Researcher: The target is a RelE/ParE family toxin from a type II toxin-antitoxin system. Its binding site consists mostly of helices, with a neighbouring strand, and the binder is a 118-residue nanobody.

Target sequence: MPTFKKEALRLSEWVVKEHPDFFKDLDKISTNNLGIFYKKKQKIKQNPLRFKHLSGGPNCYREAITDNIRLVYYVKSNVIWLLTIGRHNDAYKNYVKRLHSLREKLE

Starting nanobody: EVQLVESGGGLVQPGGSLTLSCAASGFISSISHMAWYRQAPGKKRELVAAITNGGKTAYMDSVKGRFTISRDNAKNSVYLQMNSLRAEDTAVYYCARSGLSSGGSESWGQGTLVTVSS

The two are predicted to dock like this:
């Protein structure tokens, strides 16, 4: 069985997925910040592991959209889970709860 | 499964206009955020415009003021009105839909070719 390997096809693309409540967050940010989010999403998808870690959970990262707006995501396997986007204090409060609920469904 | 079908591309002279359409088919009636991307030969696929379910829009800088994204939720359709077209707008244009359990820009059809040339 192992004679025919797809080793050249084992390279995984990063897949972006969103926590259910993430889309509600996007509806609350300004039009300018929505544009910045899409640019940052493209950069995150290219290399999600090079951005700043959060200490509150393994494989959680943050990216500034602006000085006041943060995007928080969680990486597992080849999947990037967008957890929350919003004002600095709100984003950090919300991501812990959303990470907990997401990990319960995944694990 | 949801399929996205892009249409409306073609050959147009510089300064001309085109309207691209994206129709969702299959089992769709959920709230979603929609976007148009494009890919020119030898270049990376790039965001052109996005629209949230609430109607909030975003555009790349080079198309701002020339392109308008809109949606008709009753028809499960998204449109891209392209005015004042330039040669650098030549690309295959793709419609994309974000979903809860899928990556952003997950569903790509074969796209619709826009060629801006004399």

How do they meet?

Modeller: All structures and outcomes here are computed, and none has been measured. Numbering is sequential along each chain, without an antibody scheme. The binder's His33 in CDR1 and Ser98 in CDR3 rest against target Phe23. In CDR2, Thr52 hydrogen-bonds to target Asp27, Lys56 bonds to the nearby target backbone, and Ala58 meets target Leu34. Binder Leu47 and Ala50 cover target Tyr38, while framework Asp61 forms a salt bridge with target Lys39.

Researcher: Does K56R render the binder less effective?

Modeller: Yes, it is predicted to be less effective, so the start remains the working design. Binder Lys56 hydrogen-bonds to the backbone of target Asp27 and Ile29, where a helix ends. Arginine keeps the charge, but its broader tip may fit there less well. The mutant cannot be placed reliably, so that is only an inference.

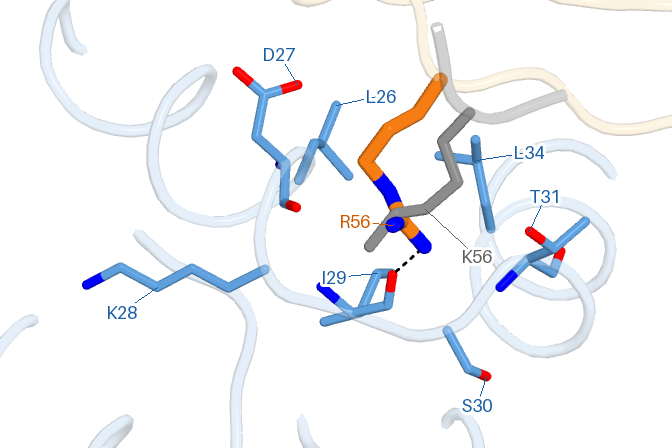
K56R, with the old side chain in gray, the new one in orange, and target residues including Asp27 and Ile29 in blue. Each close-up shows one of several predicted models, with close polar atoms joined by dashes; the text follows the consensus of the predictions, so the two can differ.

Researcher: Is S105G likely to harm binding?

Modeller: No, it is predicted to help, and it joins the working design. In CDR3, Ser105 has no consistent target contact, whereas glycine grazes Val15 and Val16 on the target strand. Binder Lys56 also gains packing against target Asp27. Glycine's small size and flexibility may let the loop approach the strand.

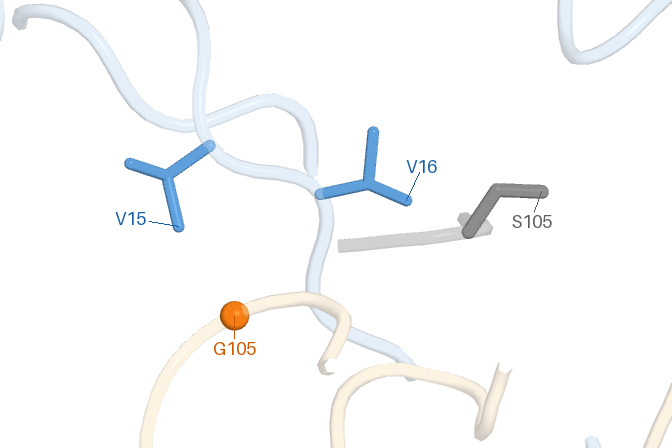
S105G beside target Val15 and Val16, with the old binder laid onto the new pose.

Researcher: Could T57S give the binder a tighter hold?

Modeller: No, the modelled hold is looser. Either residue at this CDR2 position only brushes target Thr31 and Leu34, but with serine the neighbouring Lys56 loses its packing against target Asp27 and Ile29. Threonine's branched side chain may help keep this stretch in shape.

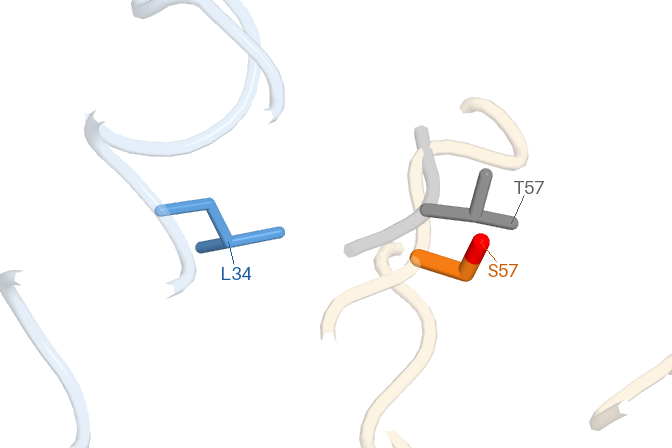
T57S next to target Leu34.

Researcher: Characterise the effect of I31L+G54Y on binding.

Modeller: Very unfavourable: predicted binding suffers greatly. In the working design, Ile31 of CDR1 lies against target Phe23, and the backbone of Gly54 in CDR2 hydrogen-bonds to target Asp27. The mutant has no dependable bound arrangement. Tyrosine might crowd that close backbone approach, but the two mutations' effects cannot be separated.

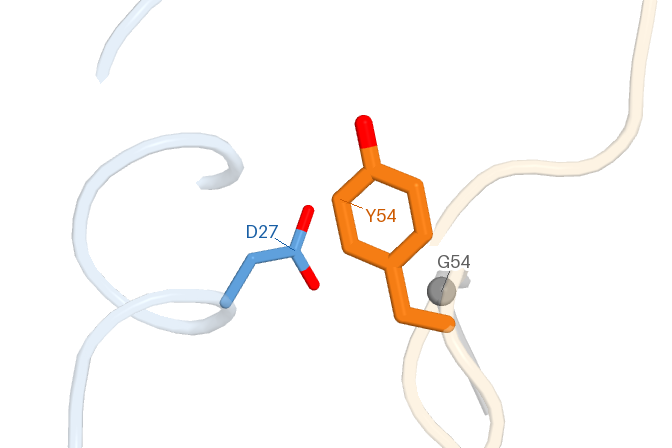
G54Y near target Asp27.

Researcher: What would you expect from G104N?

Modeller: Expect stronger binding, probably, and this mutation is carried forward. Gly104 in CDR3 only skims target Lys17, while Asn104 makes a backbone-to-backbone hydrogen bond with target Glu18. Framework Tyr37 also settles against target Gln42, although binder Lys56 loses its packing with target Asp27. Since the new bond uses the main chain, asparagine may act by favouring a suitable loop shape.

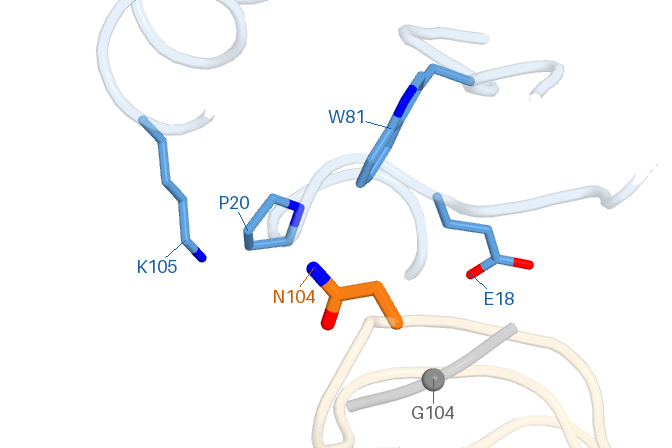
G104N among target Glu18, Pro20, Trp81 and Lys105, with the old binder laid onto the new pose.

Researcher: Does L100Y make the binder less effective?

Modeller: No, it is predicted to be about equally effective, and the working design keeps leucine. Both side chains at this CDR3 position lie against target Pro20, so the ring seems to add little. Binder Lys56 regains packing with target Asp27 but loses its hydrogen bond to that residue's backbone.

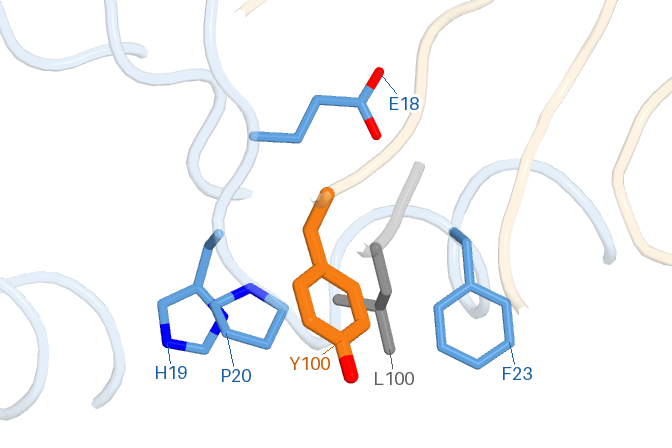
L100Y with target Glu18, His19, Pro20 and Phe23.

Researcher: Is G103W+G105Y likely to be harmful?

Modeller: Yes, it is predicted to be very harmful. Binder Gly103 in CDR3 has a backbone hydrogen bond to target Lys17. Tryptophan trades it for packing across a target patch including His19, Pro20 and Trp81, while binder Tyr105 lies against target Val15 and Lys17. Binder Ile31 loses target Phe23, and Tyr37 loses target Gln42. The added bulk apparently finds new surface at the expense of the existing fit.

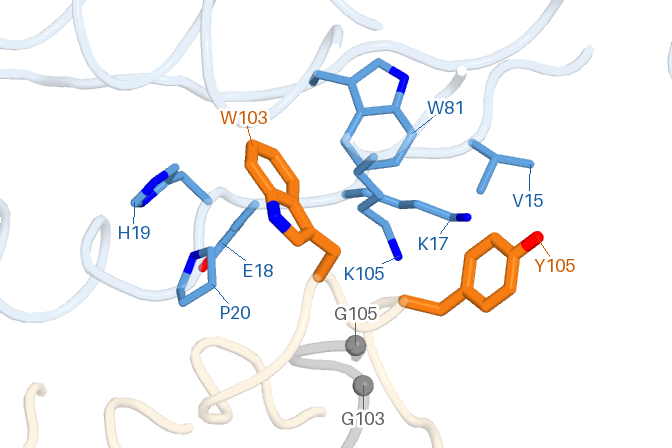
G103W+G105Y near target Val15, Lys17, Pro20 and Trp81, with the old binder laid onto the new pose.

Researcher: Could N104Y tighten the hold?

Modeller: No, the computed hold is far looser. Tyrosine reaches target His19, Pro20, Trp81 and Lys105, but the backbone bond to target Glu18 disappears. Binder His33 also loses its hydrogen bond and packing with Glu18. New contacts with target Phe23 and Lys39 do not compensate, which suggests that the polar contacts around Glu18 matter more.

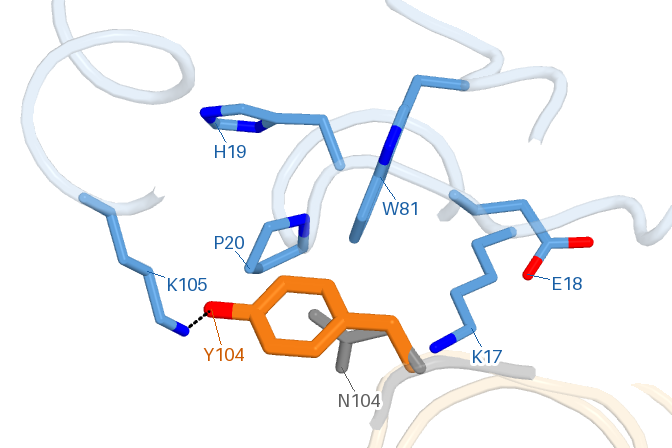
N104Y among target Glu18, His19, Pro20, Trp81 and Lys105.

Researcher: How would you characterise T57G?

Modeller: Strongly unfavourable: modelled binding falls a long way. Glycine keeps a faint touch on target Thr31 but none on Leu34, and the binder shifts. Its His33 leaves target Glu18 for Phe23, and its Tyr37 comes off target Gln42. Serine and glycine both do worse than threonine, glycine more so, which fits a role for threonine in supporting the CDR2 backbone.

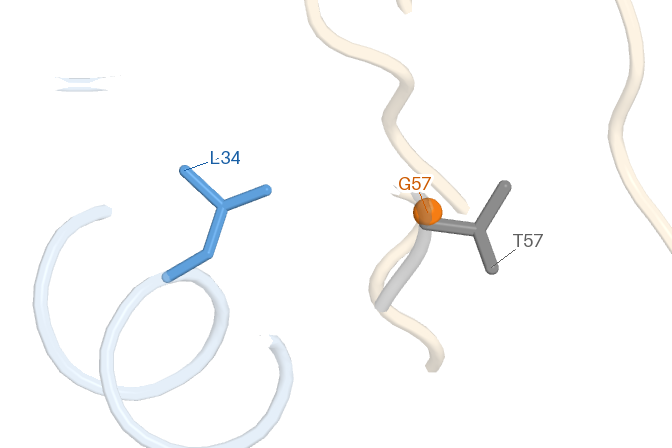
T57G beside target Leu34.

Researcher: What would you expect if G103V+E106D were applied?

Modeller: Expect much weaker binding, likely. Before the change, binder Gly103 bonds to target Lys17, and Glu106, also in CDR3, forms a salt bridge with target Lys41. Afterwards, no trustworthy placement emerges. Valine could restrict the loop, and the shorter aspartate could fall short of the lysine, but neither can be singled out.

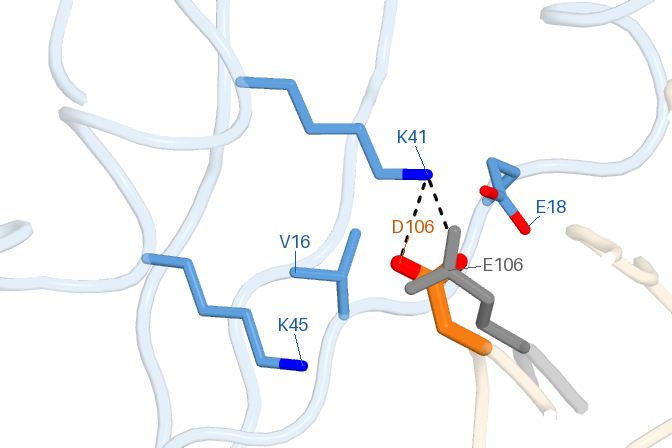
E106D with target Val16, Glu18, Lys41 and Lys45.

Researcher: Does G103W alone render the binder less effective?

Modeller: Yes, far less effective in the prediction. The backbone bond to target Lys17 again gives way to packing around target His19, Pro20 and Trp81. The binder moves, its Ile31 losing target Phe23 and its His33 losing target Glu18. This mutation is therefore damaging without G105Y, perhaps because accommodating the ring pulls CDR3 away from the strand.

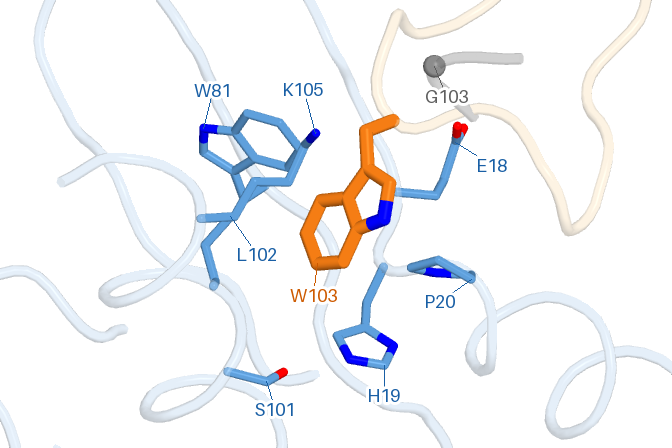
G103W near target His19, Pro20, Trp81, Leu102 and Lys105, with the old binder laid onto the new pose.

Researcher: Is G99S likely to hurt binding?

Modeller: No, it is predicted to be neutral, and Gly99 stays. This CDR3 position swaps a glancing contact with target Glu18 for one with Phe23. Binder His33 and Leu100 also gain packing against Phe23, without a clear overall benefit.

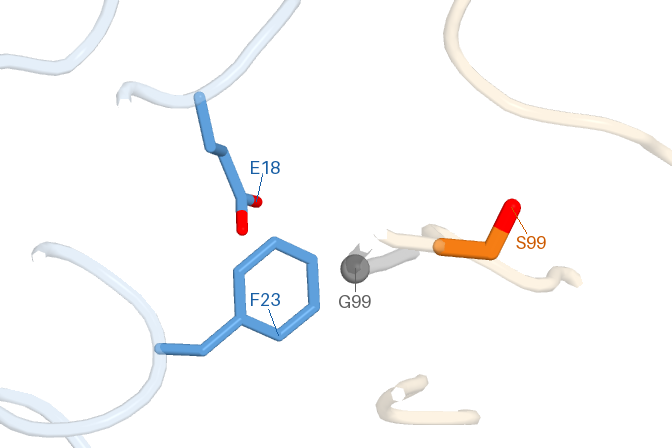
G99S beside target Glu18 and Phe23.

Researcher: Could A35L+A50L give a tighter hold?

Modeller: No, a looser hold is predicted. Ala35 in CDR1 and Ala50 in CDR2 both sit against target Tyr38. Leu35 keeps that contact, but Leu50 meets target Leu34 instead, and the binder repositions, losing its Ile31 contact with target Phe23 and its His33 contacts with target Glu18. The alanines may leave room for the tyrosine ring that two leucines do not.

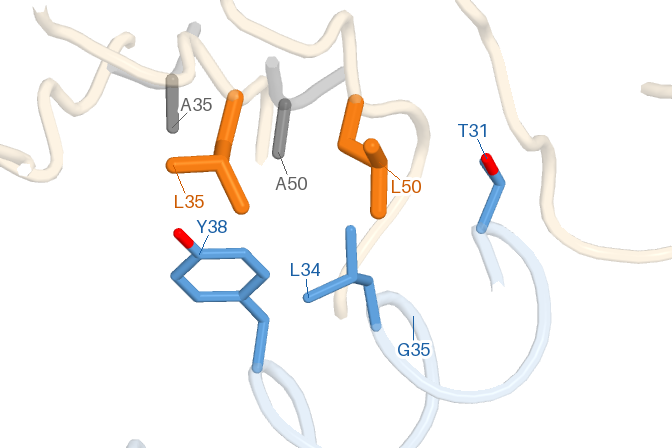
A35L+A50L with target Thr31, Leu34, Gly35 and Tyr38.

Researcher: Characterise the effect of G105D.

Modeller: Highly unfavourable: computed binding drops sharply. Binder Gly105 lightly contacts target Val16 and Lys17, and the mutant's position is too uncertain to read contacts from. Nearby target lysines might seem to invite an acid, but glycine also outperforms serine here, suggesting that room or backbone freedom counts for more.

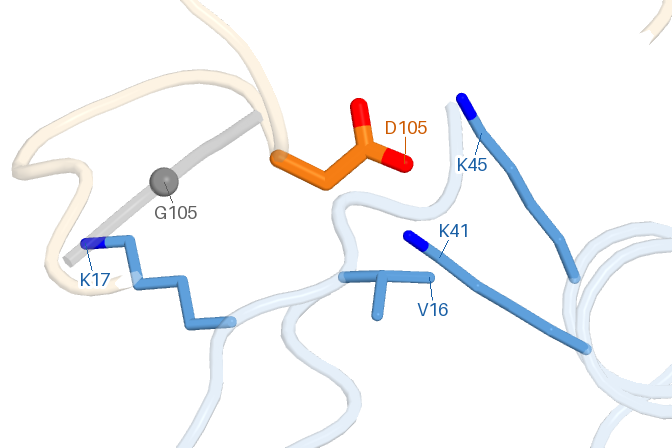
G105D near target Val16, Lys17, Lys41 and Lys45.

Researcher: What would you expect from L100S+S101L?

Modeller: Expect stronger binding, probably, and both mutations enter the working design. The leucine effectively moves one place along CDR3. Leu101 takes over target Pro20, while Ser100, like the binder's former Ser101, makes no lasting contact. Binder His33 gains packing against target Phe23 and Tyr38, and Lys56 against target Asp27. Reaching the proline from here may seat the whole binder better, though the credit belongs to the pair.

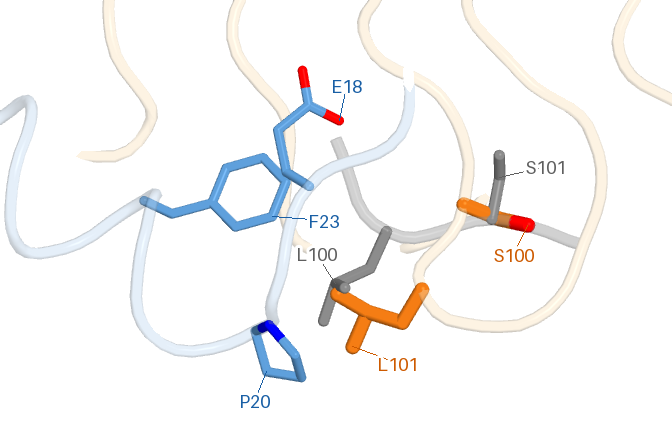
L100S+S101L beside target Glu18, Pro20 and Phe23, with the old binder laid onto the new pose.

Researcher: Does I31V+G103K leave the binder less effective?

Modeller: Yes, it is predicted to be much less effective. The mutated residues' contacts do not explain it, since Val31 still meets target Phe23 and Lys103 keeps the backbone bond to target Lys17. Elsewhere, binder Glu106 loses its backbone pairing with target Val16, Ala35 loses target Tyr38, and Thr52 loses target Leu26. Either mutation, or both, could be responsible.

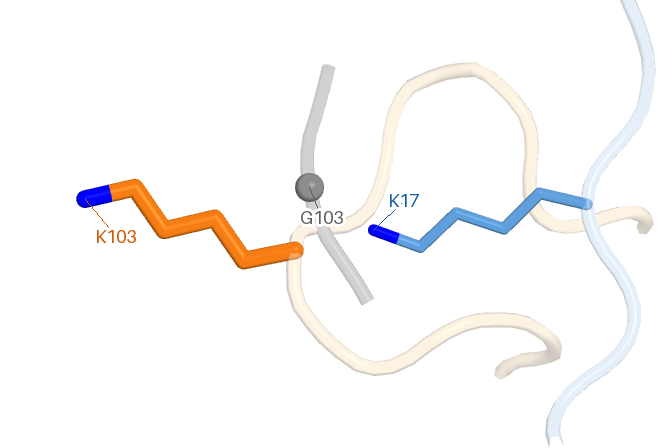
G103K next to target Lys17.

Researcher: Is T52E likely to be harmful to binding?

Modeller: Yes, severe harm is predicted. Thr52 in CDR2 nestles against target Leu26 and Leu34 while hydrogen-bonding to Asp27. The mutant yields no reliable complex. Plausibly, glutamate removes a hydrogen-bond donor and forces a longer, negative side chain beside the target's aspartate.

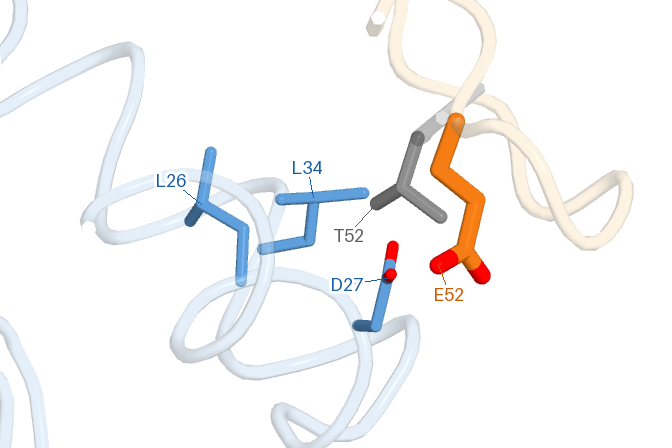
T52E among target Leu26, Asp27 and Leu34.

Researcher: Which design ranks best overall?

Modeller: The one carrying L100S+S101L+G104N+S105G, all in CDR3. It ranks far above the start, and its interface is predicted with confidence.

Final sequence: EVQLVESGGGLVQPGGSLTLSCAASGFISSISHMAWYRQAPGKKRELVAAITNGGKTAYMDSVKGRFTISRDNAKNSVYLQMNSLRAEDTAVYYCARSGSLSGNGESWGQGTLVTVSS

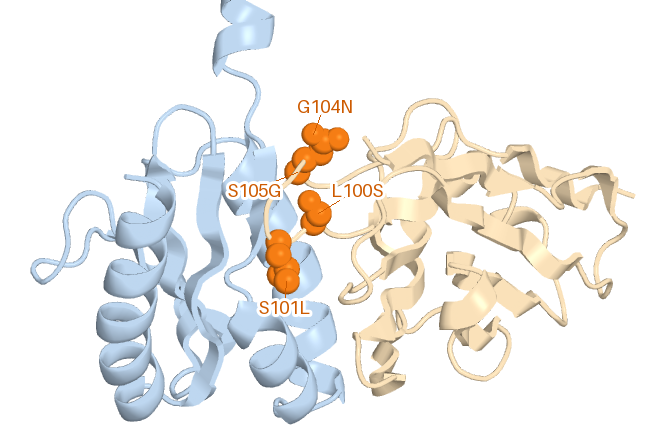
The whole final complex, with the target in pale blue, the binder in pale orange, and side chains that differ from the start as orange spheres.

Researcher: What does this target want from a binder?

Modeller: The predictions favour a CDR3 that lays its backbone along the target strand, with binder Gly103 bonding to target Lys17, Asn104 to Glu18, and Glu106 to Val16. They favour glycine at binder position 105, and Leu101 against target Pro20 with Ser100 beside it. The acidic side chain of binder Glu106 pairs with target Lys41 and Lys45.

On the helices, they favour the binder's compact, hydroxyl-bearing Thr52 and positive Lys56 around target Asp27, with Thr57 apparently in support and Gly54 adding a backbone bond. Binder Ile31, His33 and Ser98 cover target Phe23, and the nonpolar Ala35, Leu47 and Ala50 surround target Tyr38. Binder His33 also hydrogen-bonds to target Glu18 and Tyr38, and binder Tyr37 to target Gln42.

In the binder, the predictions argue against large aromatics at 103 or 104, acids at 52 or 105, arginine at 56, trimming Thr57, and enlarging Ala35 and Ala50 together. They favour preserving the hydrogen bonds along the target strand over covering extra surface with bulky side chains.